# Minibinder variants at a loop-rich site on a DUF3828 protein

An aspartate, approached by leucine, tyrosine and arginine side chains of the binder, marked the modelled site on a DUF3828 domain-containing protein from Methylobacterium. It lay in a long loop, just beyond a run of small residues, and faced a 94-residue helical minibinder.

Target sequence: MKKTILALSLLGYGLAPALAADPGPEATVKKLYAEPHPNHSSVYSKRLQGLFDADAKQANGATGNLDFDYRLNGEPLKPDTVKNLTFKEATEGKDQAKVTVERKGGNGANVIVYDLVREDGGWRVSDAHAIGDRKWQLSTILKGESR

Starting binder sequence: QYLRLYYYLLKVEGGYEGMREKRDKYKEYLKNPELVNEEKKYEILDGLREVYEKLINSEQFKDVPEEEKEEAKKEFEEMYKSVEEKLDELLEEQ

All structures were computed, and each effect came from comparing predicted interfaces rather than from measurement. Every design introduced mutations into the best binder so far, termed the reference, beginning with the starting sequence.

## The target's Asn60 to Asp69 loop and its surroundings

Design 1 changed leucine 3 to phenylalanine and tyrosine 26 to leucine. Leu3 had rested against target Pro38, Asp67, Phe68 and Asp69, while Tyr26 had covered target Ala62 and hydrogen-bonded to the Asn60 backbone. Predicted binding fell sharply relative to the reference. No reliable complex emerged, so crowding at position 3 and a lost hydrogen bond at position 26 both remained possible causes.

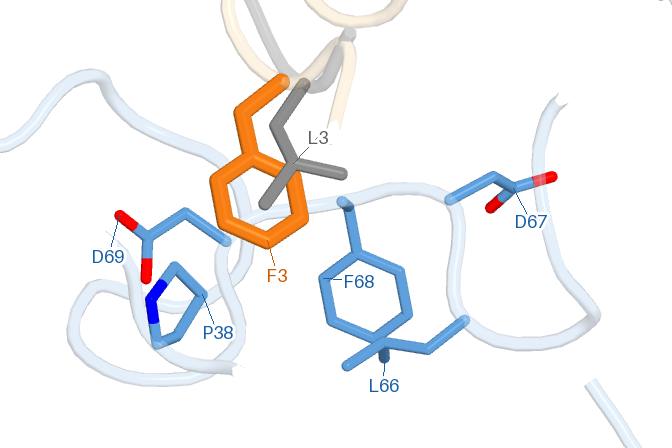
Leucine 3 to phenylalanine, overlaid on the reference pose near target Pro38 and Leu66 to Asp69, with the old side chain gray, the new one orange and target residues blue. The close-ups each come from a single predicted structure, whose polar contacts are dashed; only those that persist from model to model count as bonds in the text.

Design 2 evaluated methionine 79 to tyrosine, at a helix 4 position that had grazed target Gly61, Ala62 and Thr63. This binder was predicted to bind far more weakly than the reference. Its placement was uncertain; a rigid ring may not have fitted where flexible methionine met the loop.

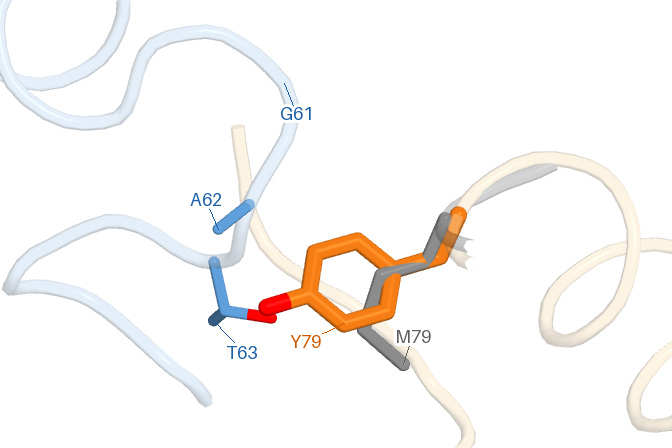
Methionine 79 to tyrosine, overlaid on the reference pose near target Gly61, Ala62 and Thr63.

Design 3 changed leucine 48 to tyrosine in helix 3, where the leucine had made no consistent target contact. According to the prediction, the variant bound far better, and it became the reference. Tyr48 only brushed target Ala62, which hardly explained so large a gain. The larger side chain may have filled space behind the interface and steadied the surrounding helices.

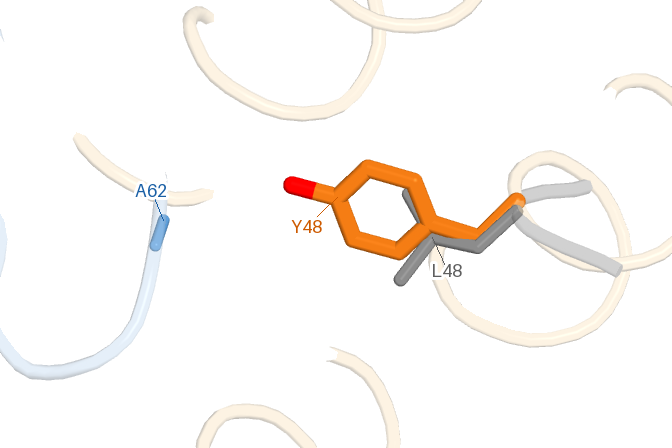
Leucine 48 to tyrosine, with target Ala62.

In design 4, the mutation was glutamate 68 to arginine, at a helix 4 position without steady target contact. The computed outcome was a decline in binding. Arg68 also found no lasting partner, so the contacts gave no explanation, although repulsion from nearby target Lys78 was plausible.

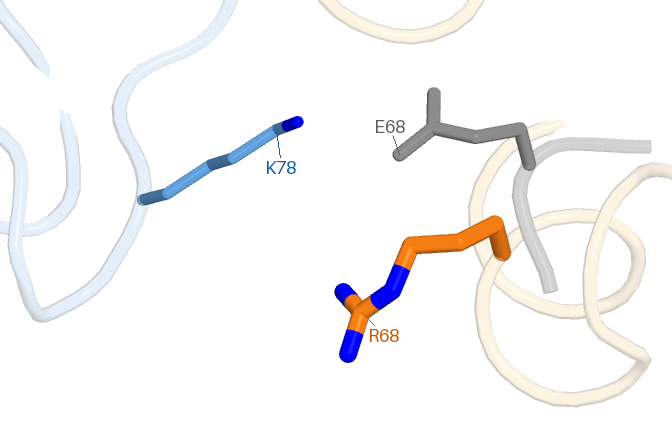
Glutamate 68 to arginine, with target Lys78.

## Helix 2 and the neighboring helices

Design 5 changed lysine 27 to arginine and leucine 30 to asparagine. Lys27 had hydrogen-bonded to target Gln58, and Leu30 had lain against target Asn60. With these mutations, the target was predicted to find the binder a tighter partner, and both were carried forward. Arg27 hydrogen-bonded to target Gln58 and Asn65, while binder Asn30 and Tyr26 each gained hydrogen bonding to Asn60. Polar groups probably suited this amide-rich edge, but neither mutation could be credited alone.

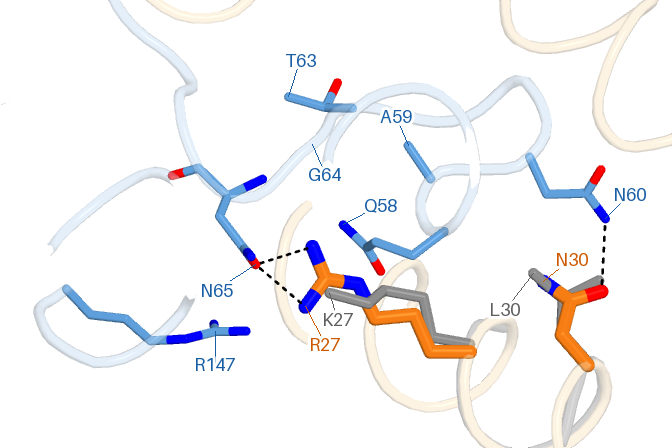
Lysine 27 to arginine and leucine 30 to asparagine, with target Gln58, Asn60 and Asn65.

Design 6 changed aspartate 24 to glutamate and alanine 72 to leucine; neither original residue had consistently touched the target. The binder ended up with much worse predicted binding and could not be placed reliably. The contacts did not explain this, though either larger side chain might have disturbed the binder's own structure.

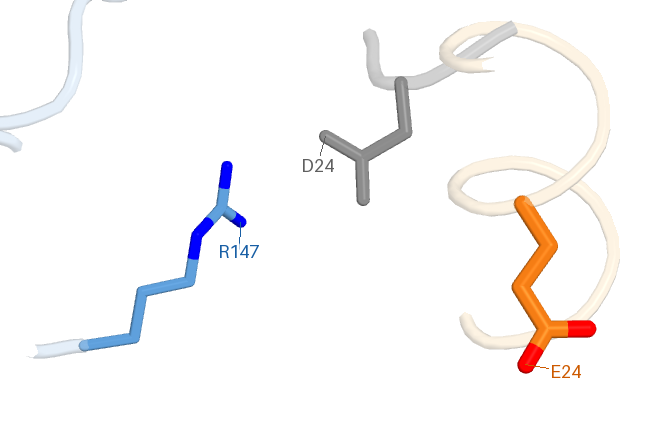
Aspartate 24 to glutamate, overlaid on the reference pose near target Arg147.

Design 7 changed tyrosine 16 to lysine and tyrosine 26 to phenylalanine. Tyr16 had packed against and hydrogen-bonded to target Asp67; Tyr26 had bonded to target Asn60 and covered Ala62. Modelled binding went far down. Lys16 formed a salt bridge with Asp67, as did binder Arg20 and Arg23, but sat near positively charged target Arg134. Phe26 touched Asn60 and Ala62 without hydrogen bonding. The added salt bridges apparently could not offset the missing hydroxyls, the repulsion, or both.

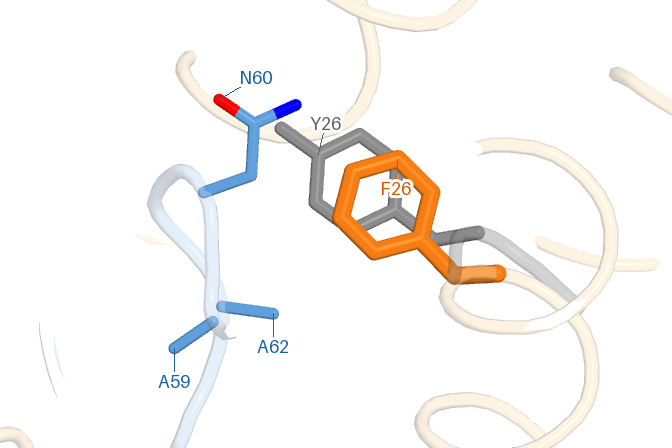
Tyrosine 26 to phenylalanine, with target Ala59, Asn60 and Ala62.

Design 8 evaluated valine 83 to phenylalanine in helix 4, where the valine had sat against target Ala62. This binder was expected to bind much more weakly than the reference. No dependable pose was obtained; the ring probably took up space needed by the target loop.

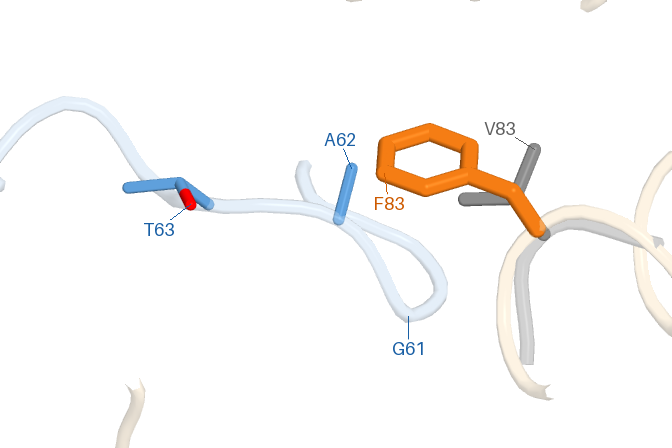
Valine 83 to phenylalanine, overlaid on the reference pose near target Gly61, Ala62 and Thr63.

Design 9 changed arginine 27 to methionine, replacing the hydrogen-bond donor to target Gln58 and Asn65. According to the prediction, it bound about as well as the reference, which was retained. Met27 lay against target Gln58 and Ala59. Binder Arg20 gained a salt bridge to target Asp67, while binder Tyr26 and Asn30 lost some contact with target Asn60. Packing by a long side chain, with these adjustments, seemed to compensate for the lost bonds.

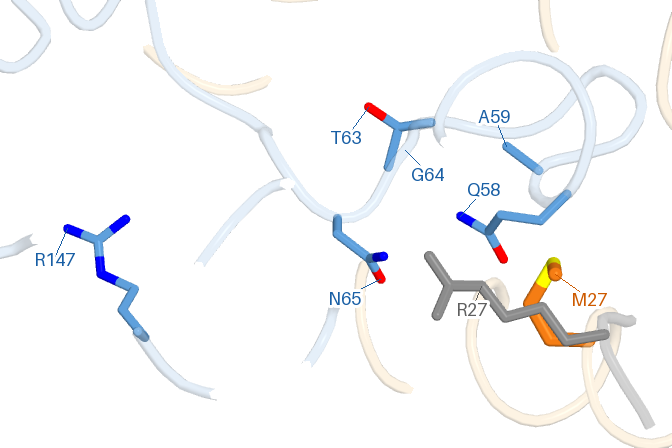
Arginine 27 to methionine, with target Gln58, Ala59 and Asn65.

In design 10, the mutation was aspartate 24 to lysine, at a helix 2 position lacking a steady target partner. The outcome was a steep decline in predicted binding, with no trustworthy pose. Position 24 thus mattered on its own, perhaps through a structural or electrostatic role that the contacts did not reveal.

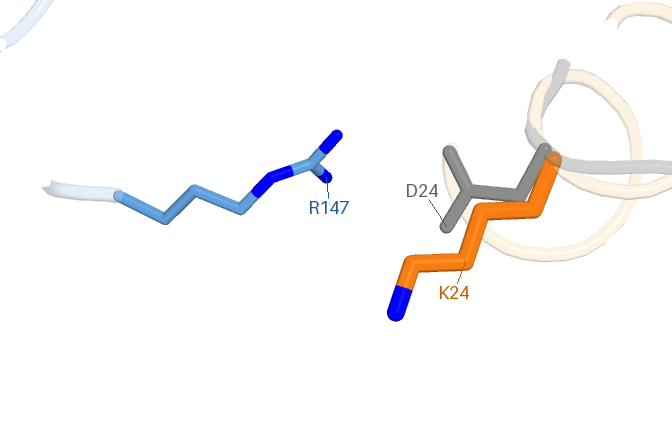
Aspartate 24 to lysine, overlaid on the reference pose near target Arg147.

Design 11 changed arginine 27 to histidine and tyrosine 48 to methionine. Arg27 had bonded to target Gln58 and Asn65, and Tyr48 had grazed target Ala62. Together the mutations made the binder a far looser partner in the model, with an unresolved position on the target. Shorter reach at position 27 or loss of the ring at position 48 could have been responsible.

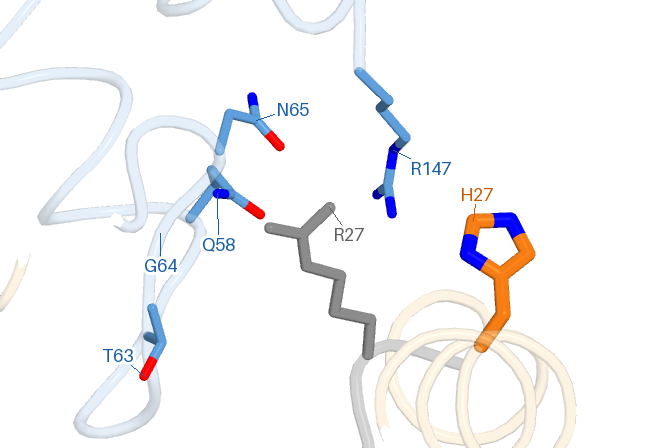
Arginine 27 to histidine, overlaid on the reference pose near target Gln58 and Asn65.

Design 12 combined aspartate 24 to tyrosine with arginine 27 to asparagine. Of the original pair, only Arg27 had steadily engaged the target, at Gln58 and Asn65. The binder ended up binding far worse in the prediction, and no new contacts could be assigned confidently. The result matched the other replacements of Asp24, although Asn27 may also have contributed.

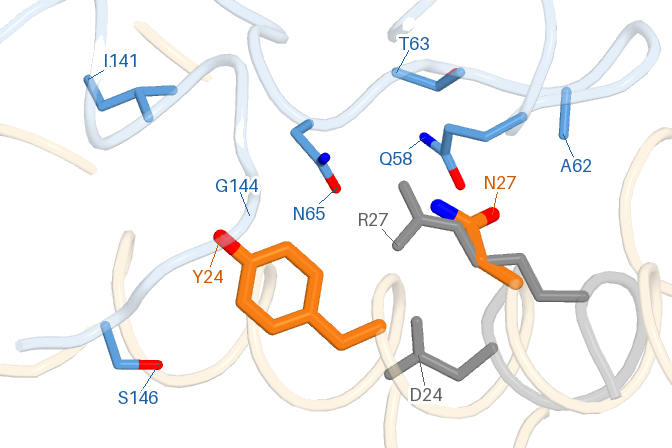
Arginine 27 to asparagine and aspartate 24 to tyrosine, with target residues including Gln58, Asn65 and Ser146.

Design 13 paired arginine 27 to asparagine with methionine 79 to threonine. Arg27 had reached target Gln58 and Asn65, and Met79 had skimmed target Gly61 to Thr63. Computed binding dropped far below the reference. Asn27 held no steady contact, and Thr79 only brushed Gly61. Among other shifts, binder Val83 lost its packing on target Ala62, and binder Arg23 on target Thr63. The shorter side chains probably left the loop less well supported.

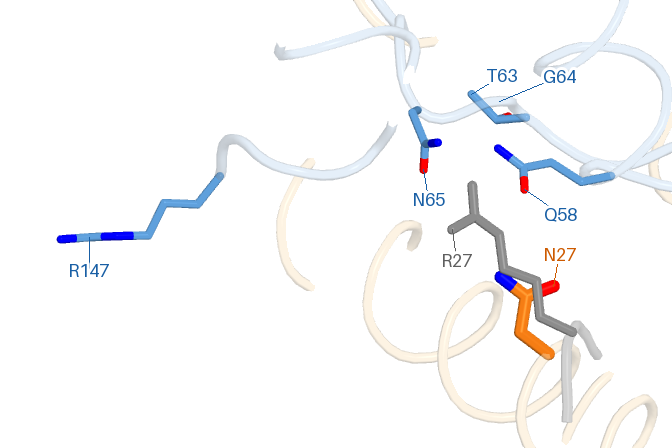
Arginine 27 to asparagine, with target Gln58, Thr63 and Asn65.

## The binder's amino terminus and helix 1

Design 14 evaluated arginine 4 to leucine with leucine 10 to lysine. Arg4 had leaned on target Pro76, whereas Leu10 had no regular target partner. This binder was predicted to bind more strongly and became the reference. Leu4 kept the Pro76 contact, Lys10 formed a salt bridge with target Asp67, and binder Glu68 gained one with target Lys78. Leucine plausibly suited the nonpolar proline ring, while the positive charge was better placed beside Asp67; their contributions were not separated.

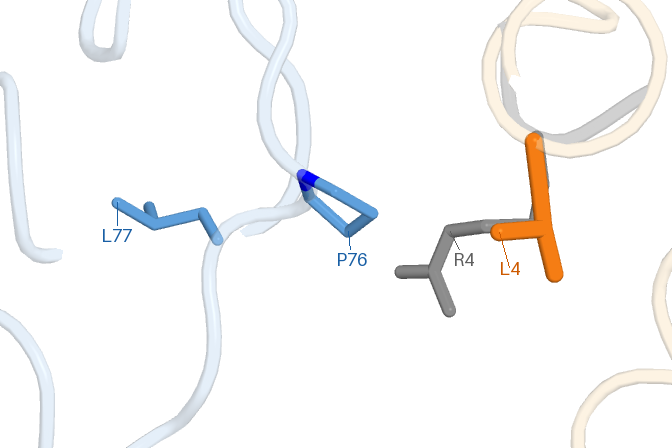
Arginine 4 to leucine, with target Pro76 and Leu77.

Design 15 changed tyrosine 2 to phenylalanine and arginine 27 to glutamate. Tyr2 had lain along target Gly61 to Thr63 and hydrogen-bonded to the Gly61 backbone; Arg27 had bonded to target Gln58 and Asn65. According to the prediction, the variant bound worse. Phe2 kept only Ala62 and Thr63, Glu27 scarcely reached Gln58, and binder Arg20 came near the like charge of target Arg147. Lost hydrogen bonds at either mutated position may have contributed.

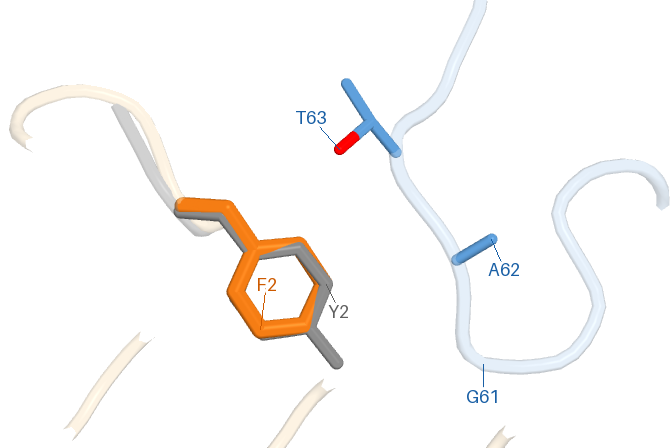
Tyrosine 2 to phenylalanine, with target Gly61, Ala62 and Thr63.

In design 16, the mutations were glutamine 1 to methionine and serine 82 to histidine. Gln1 had lightly touched target Gly61 to Thr63, and Ser82 had rested on Gly61. The predicted outcome was essentially no change, and the reference stood. Met1 packed against target Pro38, Asn39 and Leu66, and His82 stayed on Gly61. Any gain may have been cancelled as binder Arg27 lost its bond to target Gln58 and binder Asn30 its packing on target Asn60.

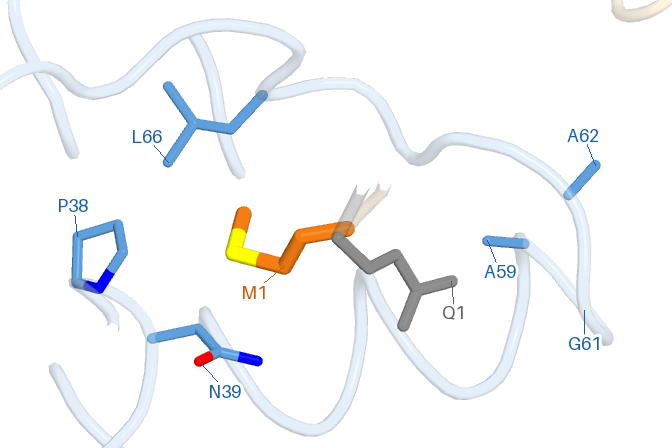
Glutamine 1 to methionine, with target Pro38, Asn39, Gly61 and Leu66.

Design 17 changed leucine 3 to arginine and glutamate 68 to phenylalanine. Leu3 had contacted target Pro38 and Asp67 to Asp69, and binder Glu68 had paired with target Lys78. With these mutations, the target was expected to find the binder a looser partner. Arg3 kept much of the packing and hydrogen-bonded to target Asn39 and the target Phe68 backbone, while the binder's new phenylalanine lay against Lys78. The lost salt bridge, or the cost of partly burying arginine, may have outweighed the new bonds.

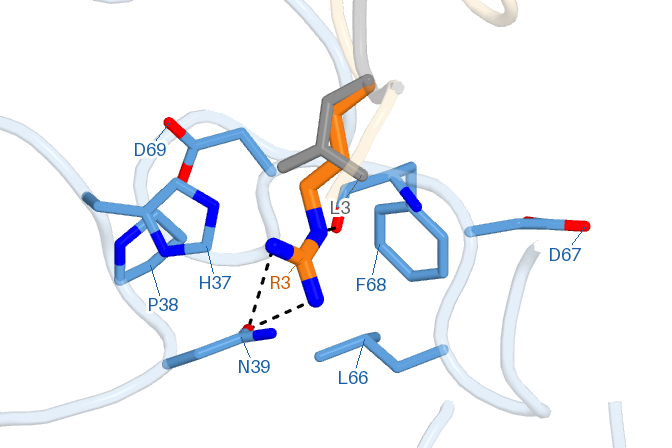
Leucine 3 to arginine, with target Pro38, Asn39, Leu66, Phe68 and Asp69.

Design 18 changed tyrosine 2 to phenylalanine and leucine 3 to aspartate. Tyr2 had bonded to the target Gly61 backbone, and Leu3 had covered target Pro38 and Asp67 to Asp69. The binder ended up with weaker predicted binding. Phe2 lost Gly61, and Asp3 kept only target Phe68 and Asp69, close to the latter's negative charge. Repulsion, reduced packing and the missing hydroxyl were all plausible causes.

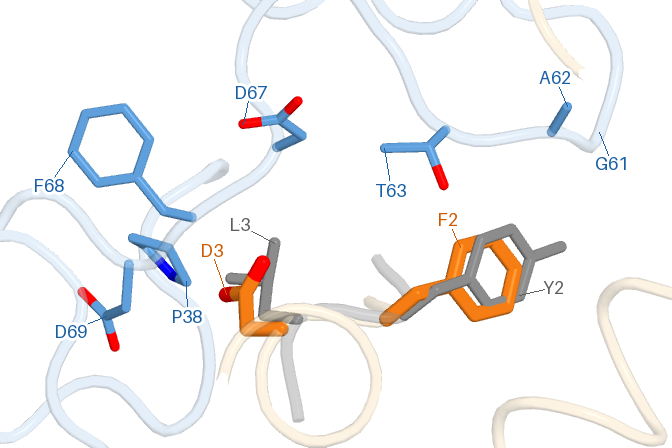
Leucine 3 to aspartate and tyrosine 2 to phenylalanine, with target Pro38, Gly61, Phe68 and Asp69.

## The interface as a whole

Design 14 was the best overall, with a confidently modelled interface and far better predicted binding than the start. It carried arginine 4 to leucine, leucine 10 to lysine, lysine 27 to arginine, leucine 30 to asparagine and leucine 48 to tyrosine.

Final binder sequence: QYLLLYYYLKKVEGGYEGMREKRDKYREYNKNPELVNEEKKYEILDGYREVYEKLINSEQFKDVPEEEKEEAKKEFEEMYKSVEEKLDELLEEQ

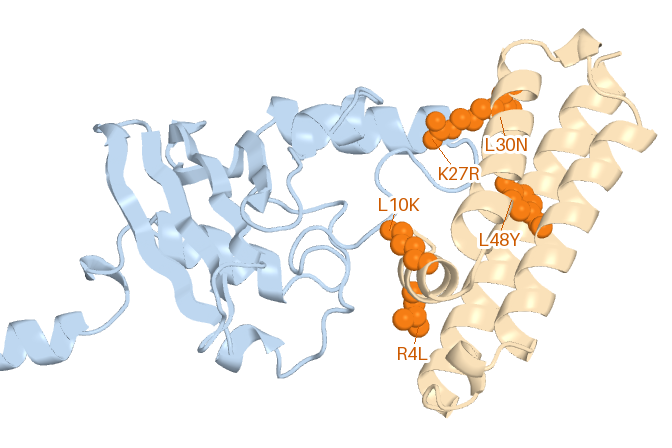
The final complex, with the target pale blue, the binder pale orange and side chains differing from the start as orange spheres.

The predictions favored a binder that enclosed the target's Asn60 to Asp69 loop without crowding it. Binder tyrosines 2, 6, 16 and 26 combined packing with hydrogen bonds to target Gly61, Thr63, Asp67 and Asn60, respectively. Compact binder Val83 suited target Ala62, with Tyr48, the largest gain from a single mutation, close by. At the polar edge, the favored binder offered Asn30 to target Asn60 and a long side chain at position 27, arginine or methionine, to target Gln58. Binder leucines 3 and 4 covered target Pro38 and Pro76, while binder Lys10 and Glu68 complemented the charges of target Asp67 and Lys78. Many of these preferences rested on paired mutations, and Tyr6 was never varied.

The predictions argued most directly against aromatic bulk at binder positions 79 and 83 and against charge reversal at positions 24 and 68, even though Asp24 made no steady contact. With less certainty, they also disfavored removing the interface tyrosine hydroxyls, shortening residue 27, or placing a charge at position 3.